Nanobody design against a cyanobacterial DUF6876 domain

This site asks a binder to handle charge and grease together. Acidic side chains, several of them on a loop, lie among aromatic and aliphatic ones, so covering the nonpolar surface risks stripping water from carboxylates that then need another partner. The target was a DUF6876 domain-containing protein from Cyanobacteriota, and the binder was a 118-residue nanobody. All structures and outcomes here were predicted by a model, and none was measured.

Target sequence: MELTQVDIDQCTRTQKTYVHRLGIAETYAHRVGITEIHYTEGVHLVATKGKAFWLLAAILSYQNSPVIKQTELKDFQLWELNVSENKTAVLTCRIDDDLPPLISQKIAITDFPLPYLRLIYFSDVLRLFSECK

Starting nanobody: EVQLVESGGGLVQPGGSLRLSCAASDYSDSIILMGWYRQAPGKGREFVAAILISGSTYYADSVKGRFTISRDNSKNTVYLQMNSLRAEDTAVYYCAAKDRSRPGAAYWGQGTQVTVSS

Folding the sequences together gives this model.
Amino acid sequence: MELTQVDIDQCTRTQKTYVHRLGIAETYAHRVGITEIHYTEGVHLVATKGKAFWLLAAILSYQNSPVIKQTELKDFQLWELNVSENKTAVLTCRIDDDLPPLISQKIAITDFPLPYLRLIYFSDVLRLFSECK
Amino acid sequence: EVQLVESGGGLVQPGGSLRLSCAASDYSDSIILMGWYRQAPGKGREFVAAILISGSTYYADSVKGRFTISRDNSKNTVYLQMNSLRAEDTAVYYCAAKDRSRPGAAYWGQGTQVTVSS
């Protein structure tokens, strides 16, 4: 079944976490630093039903970057995916809703089924916004 | 639990200056940003300025070059220096603190009135 906004809104905080790791080739390239990201059961639902493991990979790819390590993003990351009707998207990361993004990445094409997704990364776990209320 | 108290509001003529203060009690190391918002009668609350734990500052376009946010050495008091004030700056100014342990939520002060009028 395709991911829906209702599926996301029904997610609540759980203690179970999952892990996404770099592939073998990427792991060799990242001998030192962050090679995995932990995430909630709700994020796992998004990754599986939404075909969005690529999104987890994209988020992980930034974690060793200076923009994250040298700013408050190292402690708190608000990730947003905005998908246009033509299936292009923009992935952004900011410290707060009222501040400009520090990361902005254009995505040429995605089959992600929803127009908008918000994730929060803090305390070393990636979460859905709905799980943080 | 952070509690915020604003002060320094008042009546000032156009072109004048005013300095707002926000004192935080029970400050926590989990606070990632402190900032100022304002709300004019009949309008929504709008972002004015923020200062991050690193010292980095951000401003709304409408106030850039006129307002300066700063913080004392203890990091429990932030200031908003407002110069070249205009009638459009008239609003209740609120201090806010954002806490990474409470994503999506903010602590708010009670607000201080700023009125720019001749």

Numbering is sequential along each chain, not by an antibody scheme. In the starting model, the nanobody's CDR2 met the target's helical Glu72 and its Leu99 and Pro100. Framework residues Tyr37 and Phe47, CDR1's Leu33 and CDR3's Lys98 engaged the target's acidic loop around Asp96 and Asp98, while other CDR3 residues lay on strands bearing Phe76, Ile120 and Phe122. Each mutant was compared with the template, meaning the best design up to that point.

Ile32→Leu in CDR1, together with Ile53→Lys in CDR2, was predicted to improve binding. Leu32 rested on the target's Phe76 as isoleucine had, while Lys53 only grazed Glu72, giving up the earlier packing and backbone hydrogen bond. A positive charge near that glutamate may have helped, but the contacts did not explain the gain or divide the credit. This mutant became the template.

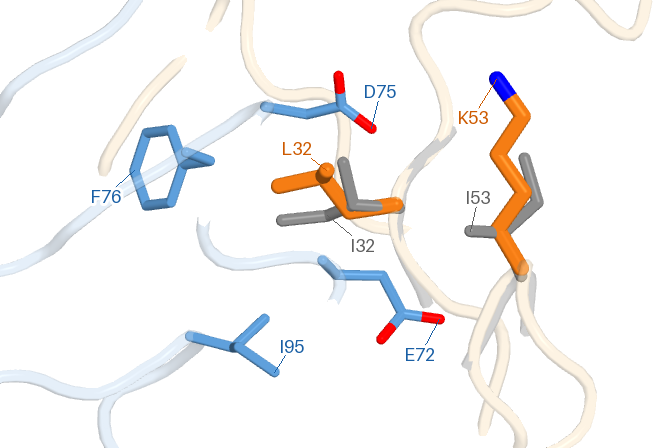
Ile32→Leu and Ile53→Lys near the target's Glu72, Phe76 and Ile95, with old side chains gray, new ones orange and target residues blue. In every panel, a dashed line is a polar contact in that particular model; the text goes by what most predictions agree on, which may be fewer bonds.

Tyr58→Ile in CDR2 scored far below the template. Tyrosine had covered the target's Leu99 and Pro100, whereas isoleucine reached only Leu99, and the nanobody's Phe47 came off Asp98. A new salt bridge from Lys98 to the target's Asp97 did not compensate. The broad ring probably fitted this loop better.

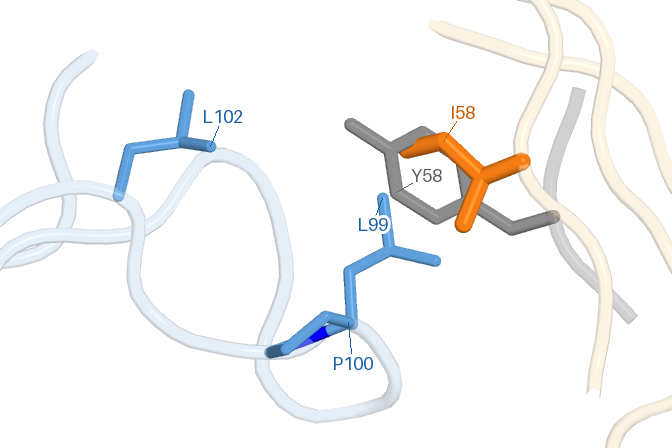
Tyr58→Ile beside the target's Leu99, Pro100 and Leu102.

Ser54→Asn in CDR2 left predicted binding about the same. The backbone hydrogen bond to the target's Glu72 survived, and packing replaced serine's side-chain hydrogen bond, apparently an even trade. The template kept serine.

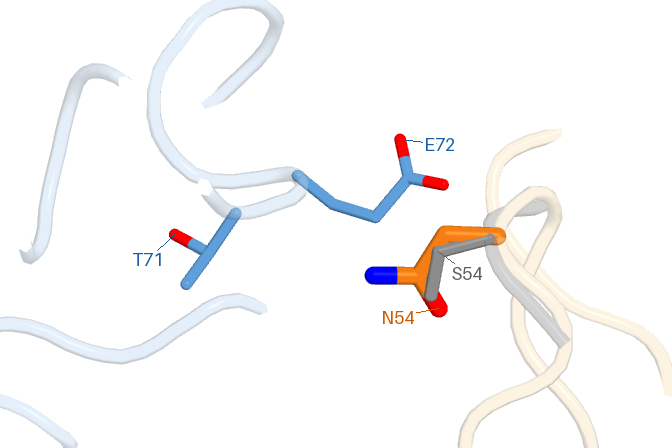
Ser54→Asn beside the target's Thr71 and Glu72.

With Pro103→Phe in CDR3, the nanobody was expected to be a stronger binder. Proline had touched the target's Phe76, Ile120 and Cys132. Phenylalanine left Phe76, kept the other two and added Phe122 and Arg127. The larger ring likely covered more of this mostly nonpolar patch, and it was carried forward.

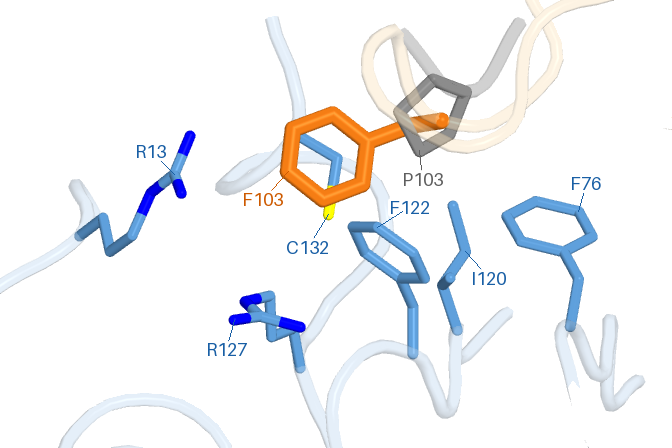
Pro103→Phe among the target's Phe76, Ile120, Phe122, Arg127 and Cys132.

Ser54→Arg scored level with the template and was not retained. Arginine kept the backbone bond to the target's Glu72, lay against Thr71 and Glu72, and formed a salt bridge with Asp75, while the neighboring Lys53 gained a backbone bond to Glu72. These additions may only have offset the lost serine hydrogen bond and the cost of ordering a long side chain.

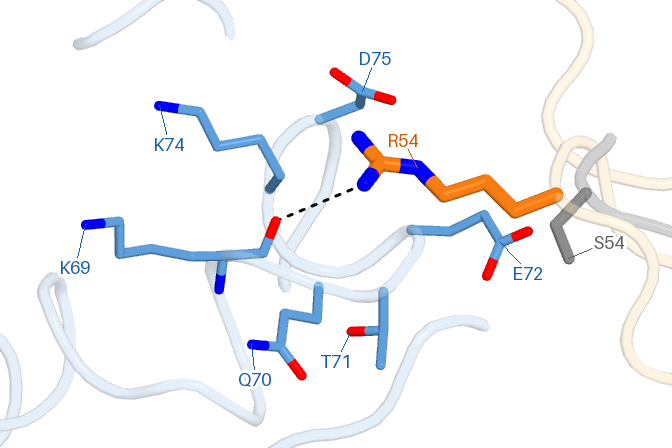
Ser54→Arg near the target's Thr71, Glu72 and Asp75.

Combining Tyr58→Leu with Phe103→Leu was predicted to impair binding greatly. Leu58 still touched the target's Leu99 and Pro100 and added Leu102, but Leu103 left the Ile120 patch for Phe76 and Asp96. The whole pose shifted, taking the nanobody's Leu32 off Phe76 and its Leu33 off Asp96. Two aromatic rings went at once, so neither loss could be blamed alone.

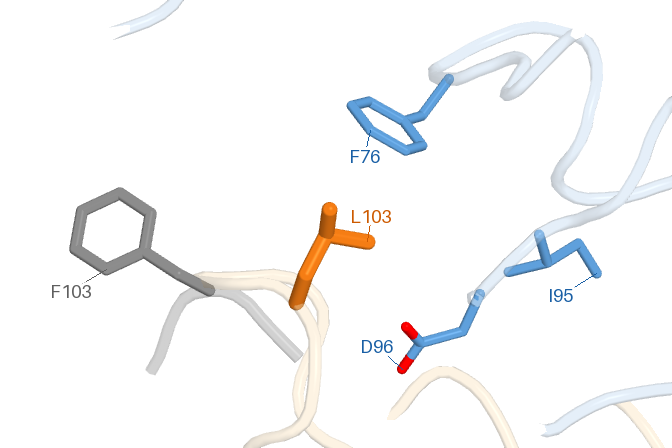
Phe103→Leu near the target's Phe76, Ile95 and Asp96, with the old binder laid onto the new pose.

The mutant carrying Ala50→Glu in CDR2 and Lys98→Arg in CDR3 fell far below the template. No reliable complex was modelled. Ala50 had sat at the edge of the target's Leu99, and Lys98 had formed salt bridges with Asp96 and Asp98. A bulkier, negative side chain beside an acidic loop is a plausible liability, though arginine may have contributed.

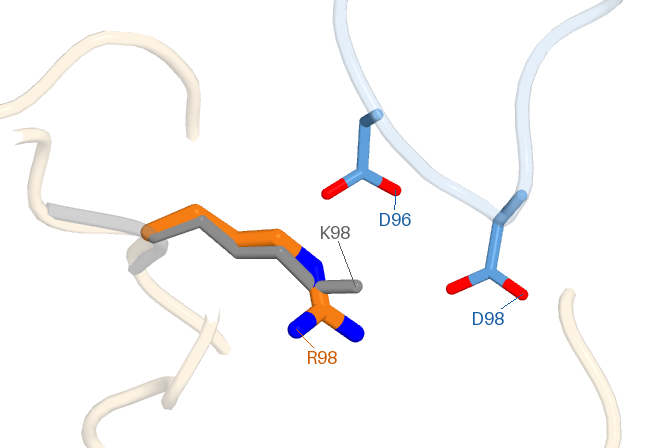
Lys98→Arg beside the target's Asp96 and Asp98, with the mutant laid onto the earlier pose.

Gly104→Ser in CDR3 gave what was expected to be a weaker binder. Glycine had brushed the target's Phe76 and Asp96, serine made no consistent contact, and the adjacent Phe103 lost Arg127. Glycine may permit a backbone shape that seats the ring.

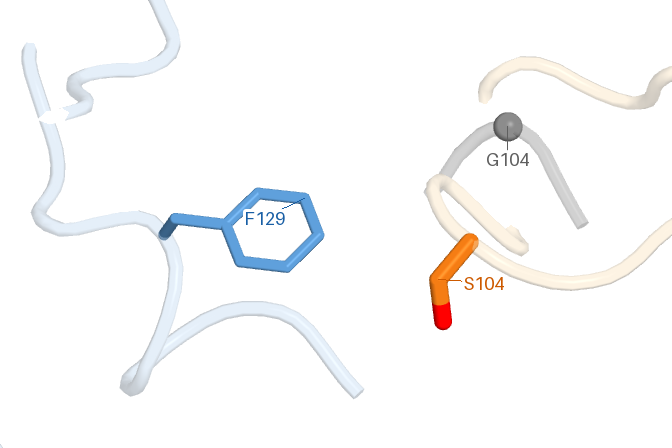
Gly104→Ser near the target's Phe129, with the old binder laid onto the new pose.

Leu52→Glu in CDR2, paired with Arg100→Val in CDR3, was predicted to impair binding severely. Leu52 had lain against the target's Glu72, and Arg100 across Asp75, Phe76 and Phe122, but the mutant's placement was too uncertain to assign contacts. Repulsion between glutamates, valine's short reach, or both could have been responsible.

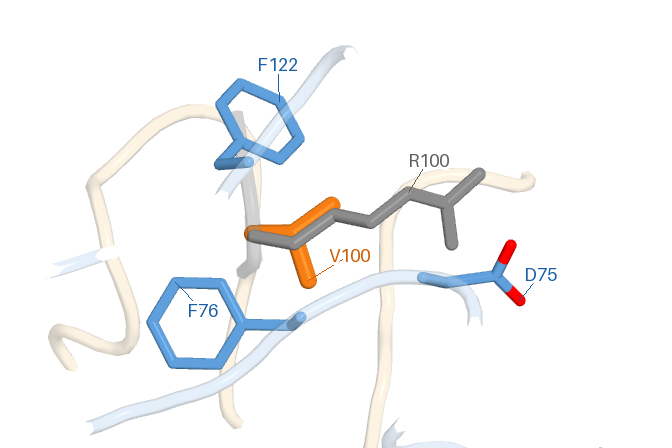
Arg100→Val near the target's Asp75, Phe76 and Phe122.

Leu32→Trp with Leu52→Val also scored far below the template. Tryptophan lay on the target's Ile95 and Asp96 instead of Phe76, while valine kept Glu72 and added Ile95. The indole may have been too large for leucine's place, but its effect could not be separated from valine's.

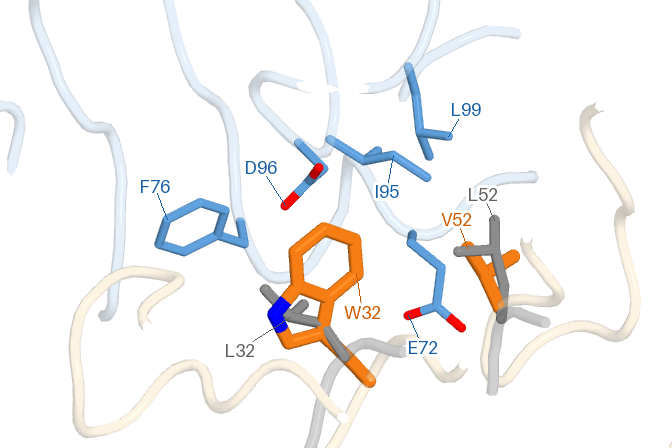
Leu32→Trp and Leu52→Val near the target's Glu72, Phe76, Ile95 and Asp96.

Lys98→Ile alone was expected to make a much weaker binder. Isoleucine cannot reproduce lysine's salt bridges to the target's Asp96 and Asp98, and the model found no dependable docking. This suggested that the charge pairing anchored the interface.

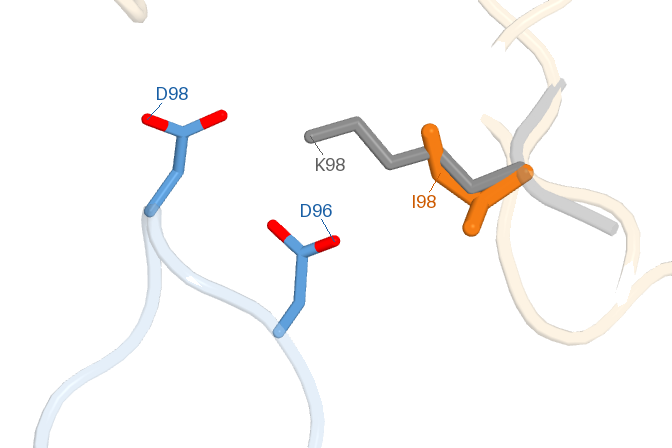
Lys98→Ile beside the target's Asp96 and Asp98, with the mutant laid onto the earlier pose.

Phe103→Gly scored below the template. Where the ring had packed against the target's Ile120, Phe122, Arg127 and Cys132, glycine made only glancing contacts, and the nanobody's Arg100 lost Asp75 and Phe122. The ring therefore seemed both to fill the patch and to steady nearby CDR3 residues.

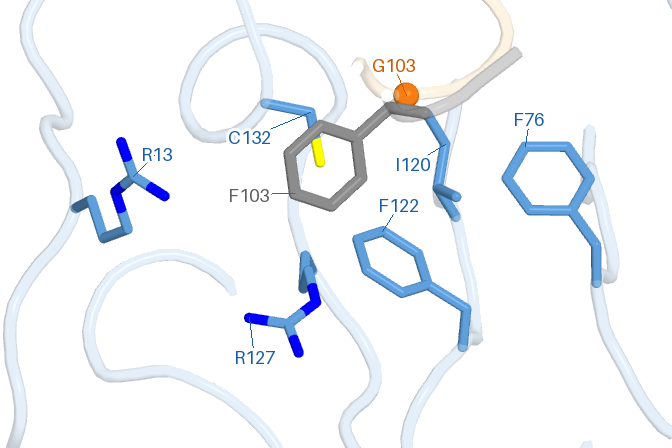
Phe103→Gly among the target's Ile120, Phe122, Arg127 and Cys132.

Together, Lys53→Val and Lys98→His were predicted to impair binding sharply. The complex could not be placed with confidence. Lys53 had scarcely met the target's Glu72, so suspicion fell more on position 98, where histidine, shorter and mostly neutral, would be a poor partner for Asp96 and Asp98. Valine's share remained untested.

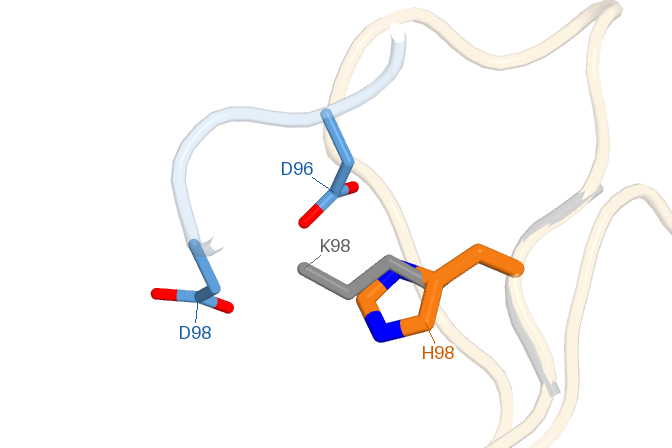
Lys98→His beside the target's Asp96 and Asp98, with the mutant laid onto the earlier pose.

Lys98→Arg, this time with Ser101→Gly in CDR3, yielded a binder expected to be weaker. Arginine preserved both salt bridges to the target's Asp96 and Asp98, and position 101 stayed on the fringe of Phe122, so the contacts offered no explanation. The surviving pose did suggest that Glu50 had been the larger problem in the earlier arginine mutant.

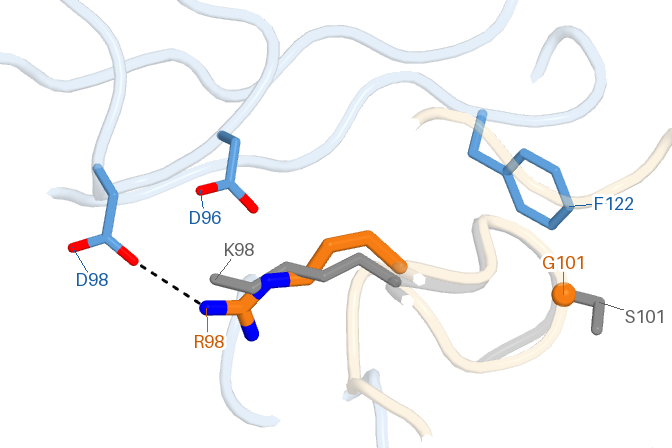
Lys98→Arg and Ser101→Gly near the target's Asp96, Asp98 and Phe122.

Lys53→Gln made no appreciable difference to predicted binding. Both side chains merely skirted the target's Glu72, which argued against an important role for the positive charge here. Lysine stayed in the template.

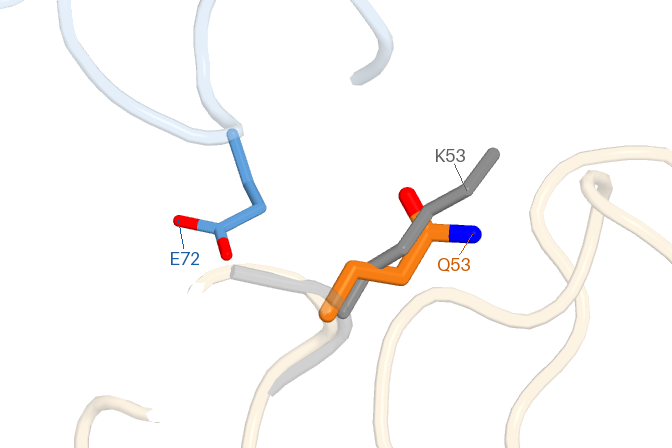
Lys53→Gln beside the target's Glu72.

Leu33→Ile in CDR1 scored about even with the template, which kept leucine. Isoleucine maintained the packing on the target's Asp96 and added Ile95, so either isomer appeared to fit.

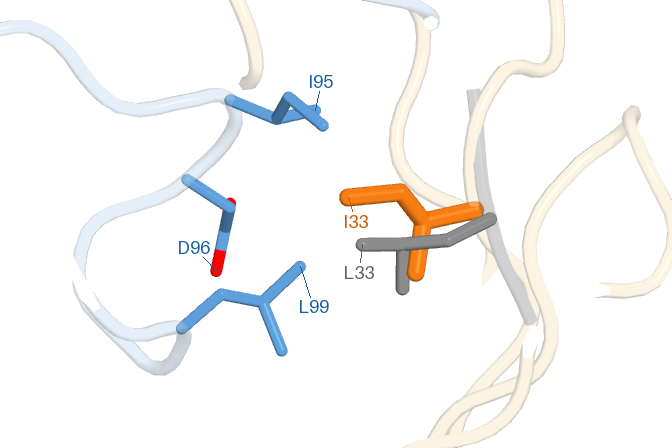
Leu33→Ile beside the target's Ile95, Asp96 and Leu99.

Arg100→Met was predicted to improve binding. Methionine touched the same target residues, Asp75, Phe76 and Phe122, and the nanobody's Leu32 gained contact with Glu72 and Ile95. Arginine had formed no salt bridge to Asp75, so a long, neutral side chain probably covered the two phenylalanines without the cost of partly burying a charge. The substitution was kept.

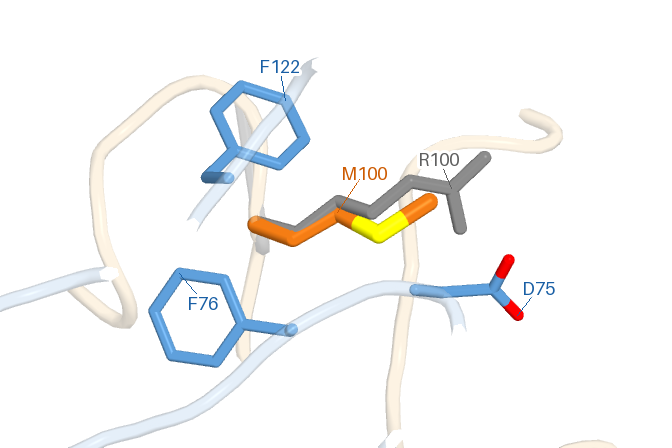
Arg100→Met against the target's Asp75, Phe76 and Phe122.

The best design overall thus carried Ile32→Leu, Ile53→Lys, Arg100→Met and Pro103→Phe. It scored far above the starting nanobody, and its interface was modelled with confidence.

Final nanobody: EVQLVESGGGLVQPGGSLRLSCAASDYSDSILLMGWYRQAPGKGREFVAAILKSGSTYYADSVKGRFTISRDNSKNTVYLQMNSLRAEDTAVYYCAAKDMSRFGAAYWGQGTQVTVSS

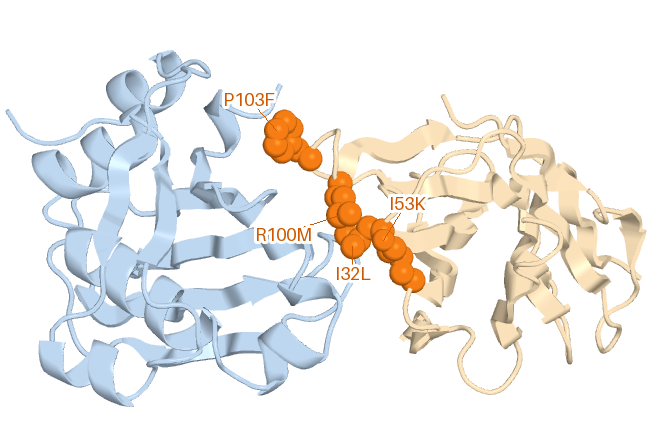
The whole final complex, with the target pale blue, the nanobody pale orange and side chains that differ from the start as orange spheres.

For this target, the predictions favor a positive anchor at the acidic loop and nonpolar cover on the strands. The anchor is the nanobody's Lys98, paired with the target's Asp96 and Asp98 and supported by Tyr37 and Phe47, which were never varied. On the strands, they favor a long, neutral side chain such as methionine at binder position 100, an aromatic ring at 103 and glycine at 104. Tyrosine at binder position 58 suits the target's Leu99 and Pro100, and leucine at 32 suits Phe76. Binder positions 33, 53 and 54 tolerated the single substitutions tried, although extra contacts there earned nothing.

The predictions argue against removing the charge at binder position 98 or giving up the rings at 58 and 103. With less certainty, because these were tested only in pairs, they also disfavor glutamate at 50 or 52, near the target's own carboxylates, and a bulky residue at 32.